Scientist: The target is a DUF4156 domain-containing protein: MRTLHSVSLLLIVATSTVACTTQLTDAGQQVNLVTASSVQACKVIKGFTVKGSSNGDALNMAFNKAAELGGDSVSIVNVEEDARIQTAALNCRR

The starting antibody Fv, numbered sequentially along each chain, is: VH: QVQLVQSGAEVKKPGSSVKVSCKASGGDLDFVYISWVRQAPGQGLEYLGWILLASDHPKYNEKFKGRVTITADKSTSTAYMELSSLRSEDTAVYYCARRSVIFTDDDDFYYWGQGTMVTVSS VL: DVVMTQSPLSLPVTLGQPASISCRSSQSYGNSGGLSPLYWFQQRPGQSPRRLIYKASNRASGVPDRFSGSGSGTDFTLKISRVEAEDVGVYYCMQGFLVRLTFGQGTKLEIK

In silico complex, binder last:
Amino acid sequence: MRTLHSVSLLLIVATSTVACTTQLTDAGQQVNLVTASSVQACKVIKGFTVKGSSNGDALNMAFNKAAELGGDSVSIVNVEEDARIQTAALNCRR
Amino acid sequence: QVQLVQSGAEVKKPGSSVKVSCKASGGDLDFVYISWVRQAPGQGLEYLGWILLASDHPKYNEKFKGRVTITADKSTSTAYMELSSLRSEDTAVYYCARRSVIFTDDDDFYYWGQGTMVTVSS
Amino acid sequence: DVVMTQSPLSLPVTLGQPASISCRSSQSYGNSGGLSPLYWFQQRPGQSPRRLIYKASNRASGVPDRFSGSGSGTDFTLKISRVEAEDVGVYYCMQGFLVRLTFGQGTKLEIK
């Protein structure tokens, strides 16, 4: 006879470590990261800041949030320490 | 100080695949695209796609959809471009180039790899 | 899709004379408050492309001041005030709007 509690605790610990990195949503995957030279041809929707566990995590958060704000694109305005990124959600559609 | 070094020349048979590497040194790849461009002998420059290394987020020229795969290994600061189902018209020099995504454009396409000759022998 | 059209495609020039290369875009990417995302590259035989001009008119570091870029909207020009022997090569315009990159056909500059 085995205890159900030990199996449950092992599975919970495994899933906790995966949850530290933001995954791109379906909508976030459609967002384009635009260059500084392209930003001037776009309409700015809203500026926002993200802070991730890494720069890559923060970029994924920025893609997802730009999509939530109705943007088709995102730009990086400034990069700070500790994976803190100032960004803007954009509409660059023609 | 930034340098892009590509893998060596390759000779391939039609129908096979090729994977070209582009290693960055002296730089941070978190906020740049590595762009891939090719040039057939005596022809102009042609864009293939690019990748944002920090989020493994590739974008492709639609002309090459389904044949080009662009990937990255952040731990080695290396981008890869793989072209499958090779044909004789894929014979070209393949370049990588760095594109900044930060507000200033001071080094957009300033840094290029040395090029990789891929010959598809018929 | 954006089409970038260069003219001329072949440009024989006498040493010391000016040269001018035209690039026309099928779409406008400039606005009244900004510079166009247009680049000029020089490619010498057997070499990687070298960036000459970015944002239509900004000269890249290390590029001689005899090179200049101008234009906006859909019409752009690269000028060389006095052609030197080292200027032989192919010149490309490129637009870098969004993730799409489009090159002109190239202009081969030769000394006649």

Colleague: All structures and binding effects here are computed predictions, not measurements.

Scientist: The first round changes heavy-chain S to F at position 100 and D to I at position 108. What happens?

Colleague: Predicted binding is reduced, so the starting design remains our reference. Heavy-chain S100 only grazes target T35, and D108 grazes target T35 and S37. Larger hydrophobic groups may fit poorly beside these hydroxyls, but the variant has no reliable modelled arrangement to confirm that.

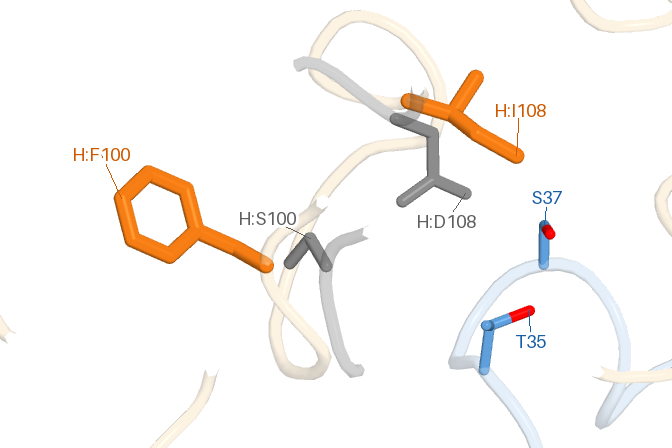
Heavy-chain S to F at position 100 and D to I at position 108 near target T35 and S37, with old side chains gray, new ones orange and target residues blue. The close-ups each come from a single predicted structure, whose polar contacts are dashed; a bond that most other predictions lack is treated as absent in the text.

Scientist: What about heavy-chain F to T at position 31 and D to L at position 105?

Colleague: They are predicted to weaken binding greatly. Heavy-chain F31 rests against target N55, L59, I76, V79 and I85, while D105 hydrogen-bonds to the target S37 backbone. The variant's placement is uncertain, but threonine seems too small for that mostly hydrophobic patch, and leucine's side chain cannot hydrogen-bond.

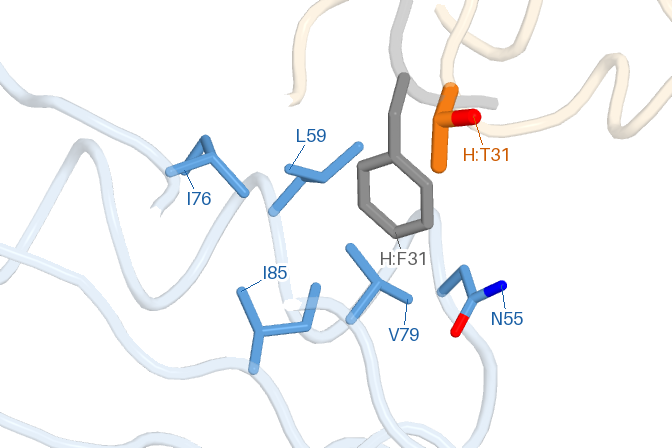
Heavy-chain F to T at position 31, with target N55, L59, I76, V79 and I85.

Scientist: And heavy-chain V to W at position 101?

Colleague: It ranks lower. Valine touches target L33. Tryptophan keeps that contact, reaches target T35 and I76, and forms a backbone hydrogen bond with A36. These gains don't explain the result, though the bulky ring may strain the loop.

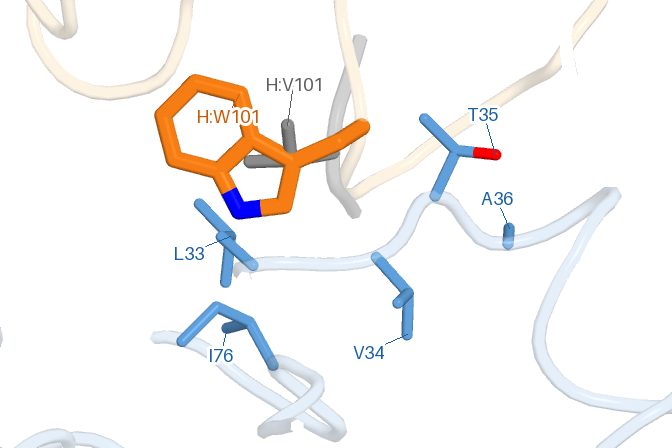
Heavy-chain V to W at position 101, with target L33, T35, A36 and I76.

Scientist: How does light-chain L to D at position 35 fare?

Colleague: Predicted binding is improved, and this becomes the reference. In the first light-chain binding loop, leucine's backbone hydrogen-bonds to target Q40, whereas aspartate only brushes S37 and Q40. The contacts don't account for the gain; perhaps a polar side chain suits these polar surroundings better.

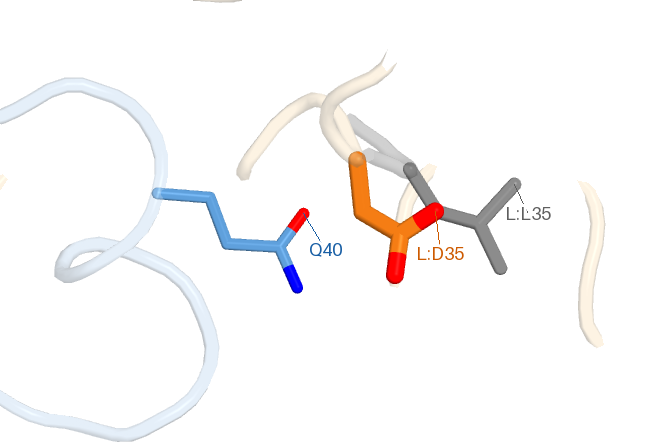
Light-chain L to D at position 35 beside target Q40.

Scientist: Next is heavy-chain R to L at position 99 with light-chain F to S at position 97.

Colleague: That is predicted to destabilize the complex. Leucine still touches target T35 but loses arginine's hydrogen bonds to T35 and S37. Light-chain F97 lies against target S38, A41 and R94, while serine hardly reaches S38. Hydrogen bonds to target Q29 and R94 also disappear elsewhere, so several losses could contribute.

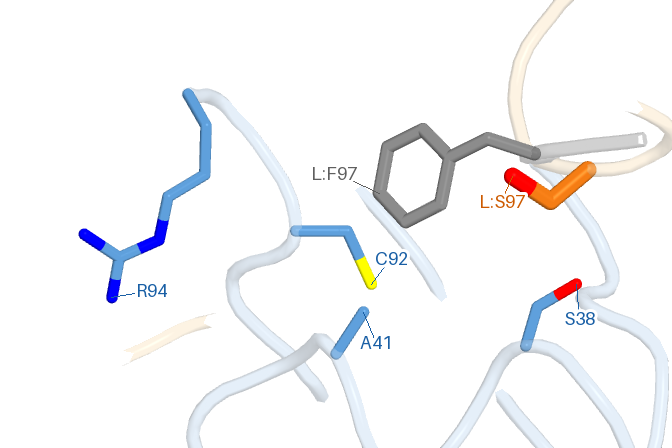
Light-chain F to S at position 97, with target S38, A41, C92 and R94.

Scientist: What of heavy-chain D to T at position 30 and V to Y at position 101?

Colleague: Predicted binding is reduced. Threonine stays against target N55 without aspartate's hydrogen bond. Tyrosine extends valine's contact with target L33 to V34 and T35. As with tryptophan, a big ring here may be unwelcome, although the lost bond could also explain the drop.

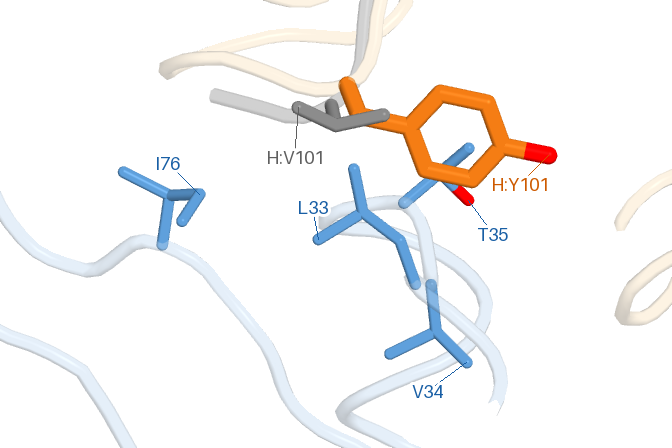
Heavy-chain V to Y at position 101, with target L33, V34, T35 and I76.

Scientist: And heavy-chain L to W at position 52, alone?

Colleague: It ranks far lower. This leucine, in the second heavy-chain loop, nestles against target L33 and F63. The tryptophan variant cannot be placed with confidence. Both residues are hydrophobic, so size or shape is the likely problem.

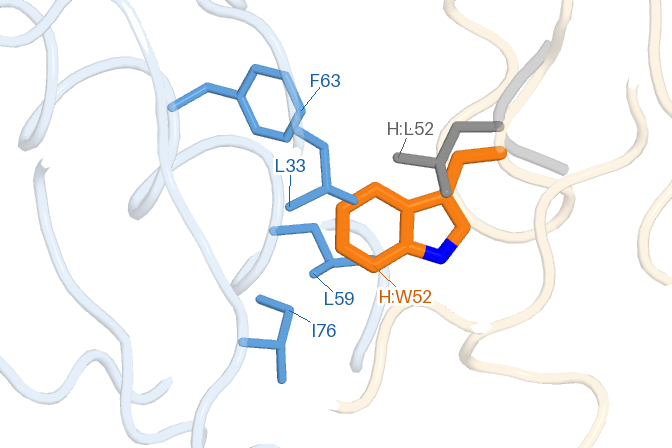
Heavy-chain L to W at position 52, with target L33, L59, F63 and I76.

Scientist: What comes of heavy-chain F to I at position 103 with light-chain D to E at position 35?

Colleague: Predicted binding is essentially unchanged, so the reference stays. Isoleucine keeps phenylalanine's contact with target V39, adds I76 and V77, and pairs backbone to backbone with I76. Glutamate just brushes target Q40. Heavy-chain Y33 and H57 lose hydrogen bonds to the target backbone, which may offset the gains.

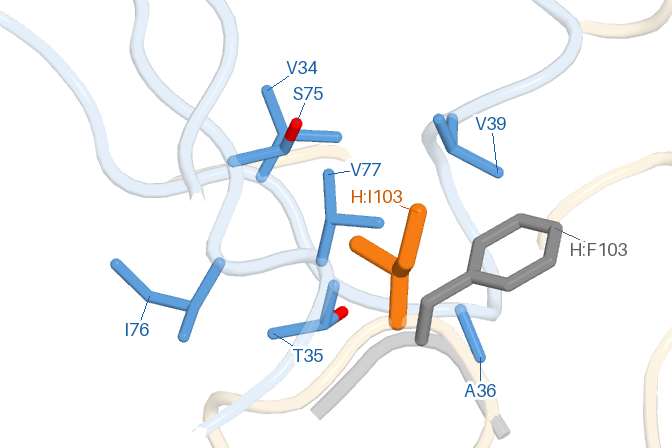
Heavy-chain F to I at position 103, with target V39, I76 and V77.

Scientist: How about heavy-chain D to T at position 108 and light-chain V to N at position 99?

Colleague: The pair ranks about level with the reference and isn't kept. Threonine gives up aspartate's marginal contacts with target T35 and S37. Asparagine hydrogen-bonds to target N32, where valine simply rests against it, plausibly an even trade.

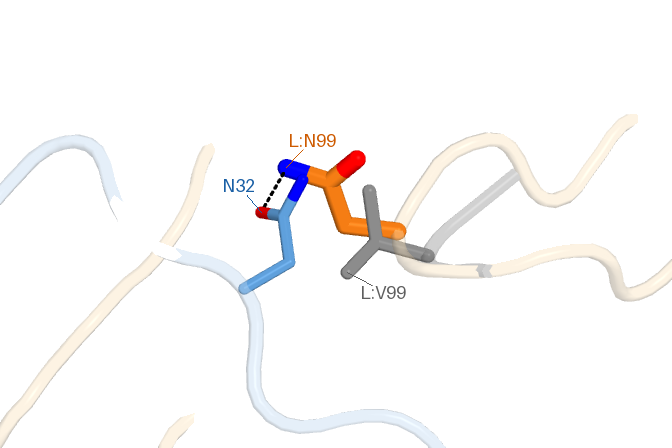
Light-chain V to N at position 99 beside target N32.

Scientist: This round has heavy-chain P to K at position 58 and F to I at position 103.

Colleague: Together they are predicted to strengthen binding, and both enter the reference. Proline has no lasting target contact, but lysine's backbone hydrogen-bonds to target Q29. Nearby, heavy-chain D56 and H57 gain hydrogen bonds to target Q29 and V31, respectively. Isoleucine trades target V39 for A36 and V77, and some contacts with L33 and T35 fade elsewhere. Removing proline frees a backbone amide and may let the second loop settle, but neither edit is tested alone.

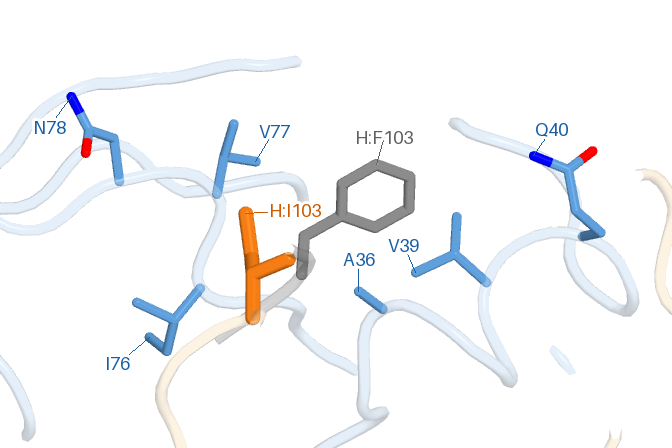
Heavy-chain F to I at position 103, with target A36, V39, I76 and V77.

Scientist: Then what about heavy-chain H to F at position 57 and I to P at position 103?

Colleague: Predicted binding stays about the same, and neither is retained. Like histidine, phenylalanine touches target L24, Q29 and F63, but it replaces the hydrogen bond to the V31 backbone with packing. Proline holds target V77 and loses A36. Preserving a ring at heavy-chain position 57 may cushion the change.

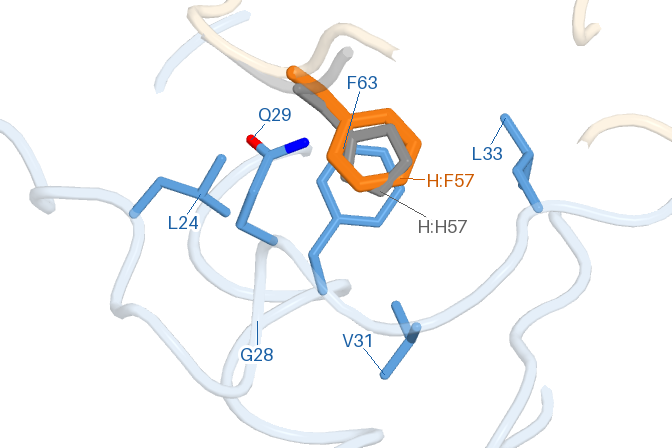
Heavy-chain H to F at position 57, with target L24, Q29, V31 and F63.

Scientist: And heavy-chain A to G at position 54 with R to F at position 99?

Colleague: The ranking is effectively unchanged, leaving the reference in place. Alanine and glycine both skim target G56 and L59, while arginine and phenylalanine both skim T35. Neither position seems to contribute much here, and gains and losses elsewhere may cancel.

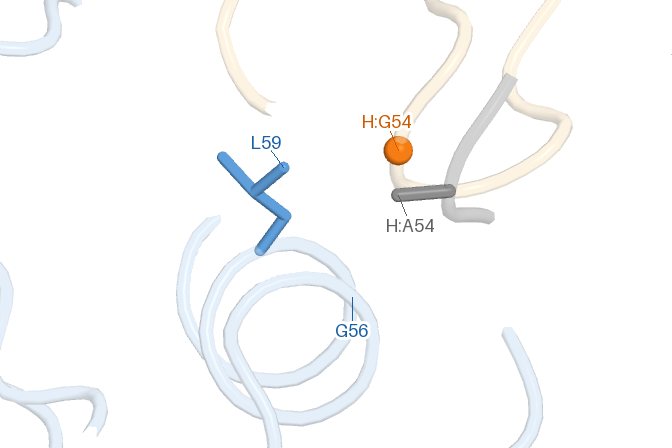
Heavy-chain A to G at position 54 near target G56 and L59.

Scientist: What happens with heavy-chain F to Y at position 31 and H to Q at position 57?

Colleague: They are predicted to weaken binding. Tyrosine keeps phenylalanine's contacts and adds a hydrogen bond to target N55. Glutamine loses histidine's packing against target Q29 and bonds to the backbone of G28 instead of V31. Its loop neighbors lose hydrogen bonds to target Q29 and N60. Either a loosened loop or a hydroxyl beside a hydrophobic patch could be responsible.

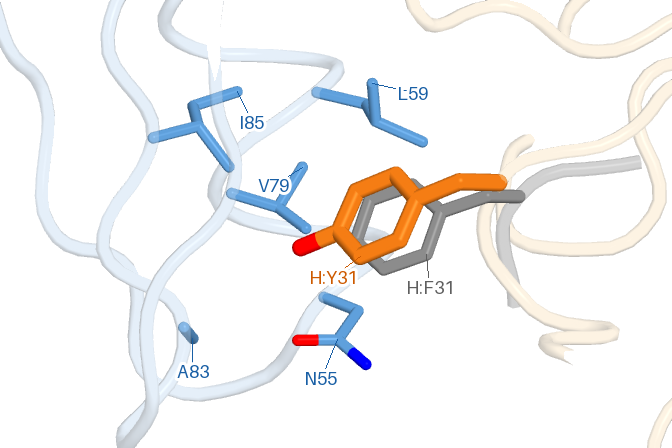
Heavy-chain F to Y at position 31, with target N55, L59, V79 and I85.

Scientist: How does light-chain G to D at position 96 do?

Colleague: It is predicted to stabilize the complex and joins the reference. Glycine makes no consistent contact, whereas aspartate's backbone hydrogen-bonds to target S37. Light-chain P37 and K55 now reach target S37 and A36, and heavy-chain I103 pairs with the target I76 backbone. Replacing flexible glycine may steady the third light-chain loop and its surroundings.

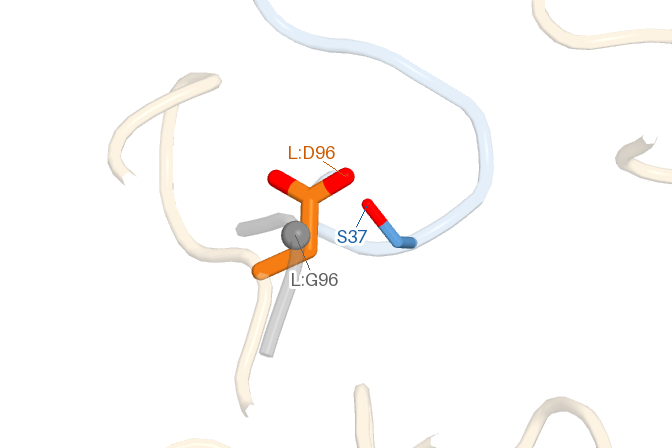
Light-chain G to D at position 96 beside target S37.

Scientist: Next come heavy-chain D to W at position 30 and L to W at position 52.

Colleague: Predicted binding is sharply reduced. Heavy-chain W30 touches target N55 but loses aspartate's hydrogen bond. Heavy-chain W52 meets target L59 and F63 as leucine does, while nearby H57 loses its packing against target Q29. Crowding at position 52 would fit the earlier result for that edit alone.

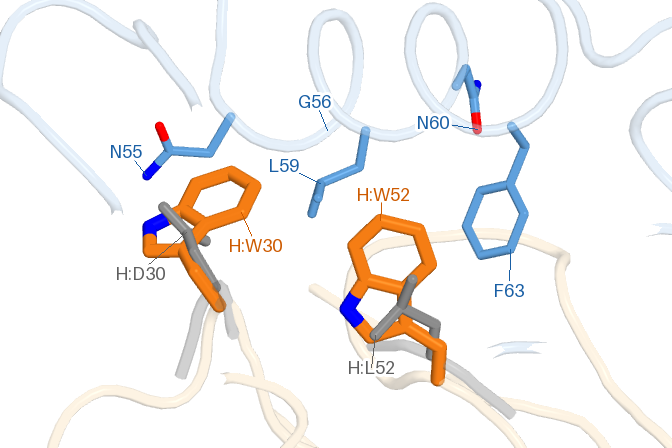
Heavy-chain D to W at position 30 and L to W at position 52, with target N55, L59 and F63.

Scientist: What about heavy-chain D to I at position 30 and F to Y at position 31?

Colleague: That ranks lower. Isoleucine touches target N55 without aspartate's hydrogen bond. Tyrosine bonds to N55 and preserves the packing against target L59, V79 and I85, yet this apparently doesn't compensate. Either edit could carry the cost.

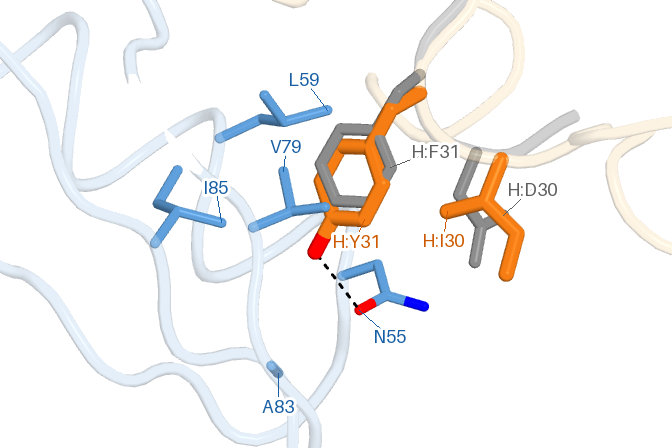
Heavy-chain D to I at position 30 and F to Y at position 31, with target N55, L59, V79 and I85.

Scientist: And heavy-chain Y to G at position 33 with R to F at position 99?

Colleague: Predicted binding is improved, making this the reference. Glycine gives up tyrosine's contacts with target L33 and T35, and phenylalanine takes them over, at the cost of arginine's hydrogen bond to T35. Elsewhere, heavy-chain F109 reaches target A36, and light-chain D96 and F97 gain contacts with target S37 and C42. The earlier pair containing F99 left Y33 in place and made little difference, so removing one ring may make room for the other.

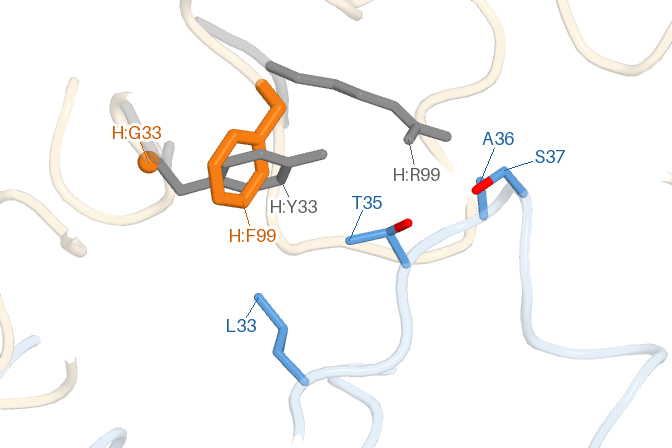
Heavy-chain Y to G at position 33 and R to F at position 99, with target L33, T35, A36 and S37.

Scientist: Which design ranks highest overall?

Colleague: That reference, which ranks far above the start and has a confidently predicted interface. It carries heavy-chain G33, K58, F99 and I103 with light-chain D35 and D96: VH: QVQLVQSGAEVKKPGSSVKVSCKASGGDLDFVGISWVRQAPGQGLEYLGWILLASDHKKYNEKFKGRVTITADKSTSTAYMELSSLRSEDTAVYYCARFSVIITDDDDFYYWGQGTMVTVSS VL: DVVMTQSPLSLPVTLGQPASISCRSSQSYGNSGGDSPLYWFQQRPGQSPRRLIYKASNRASGVPDRFSGSGSGTDFTLKISRVEAEDVGVYYCMQDFLVRLTFGQGTKLEIK

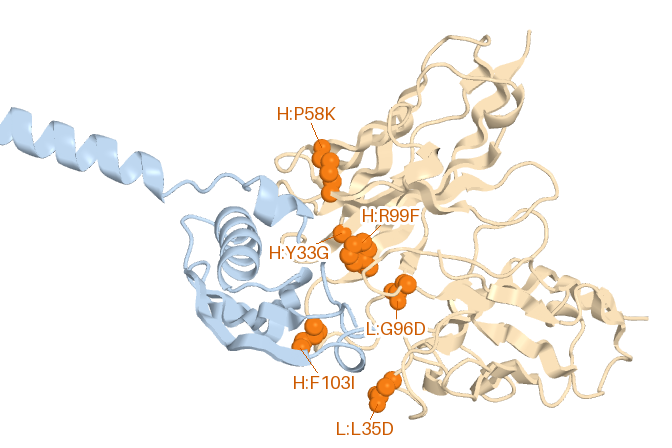
The whole final complex, with the target pale blue, the binder pale orange and side chains that differ from the start as orange spheres.

Scientist: So what does this target want from a binder?

Colleague: The predictions favor hydrophobic side chains sized to their sites. On the heavy chain, that means aromatic F31 against target L59, V79 and I85, modest L52 against target F63, and compact V101 against target L33 and I76. Heavy-chain F99, paired with G33, covers target L33 and T35, while I103 lies along the target strand at I76 and V77.

They also favor polar partners around that packing: heavy-chain D30 for target N55, the heavy-chain stretch from S55 to K59 for target N60 and G28 through N32, and light-chain D96 for target S37. Light-chain D35 suits the area by target Q40, and light-chain F97 supplies a ring against target S38 and A41.

The clearest thing to avoid is tryptophan at heavy-chain position 52 or 101. Replacing heavy-chain D30 or F31, or shrinking light-chain F97, also looks unfavorable, though only paired edits support that. Added contacts alone do not ensure stronger predicted binding.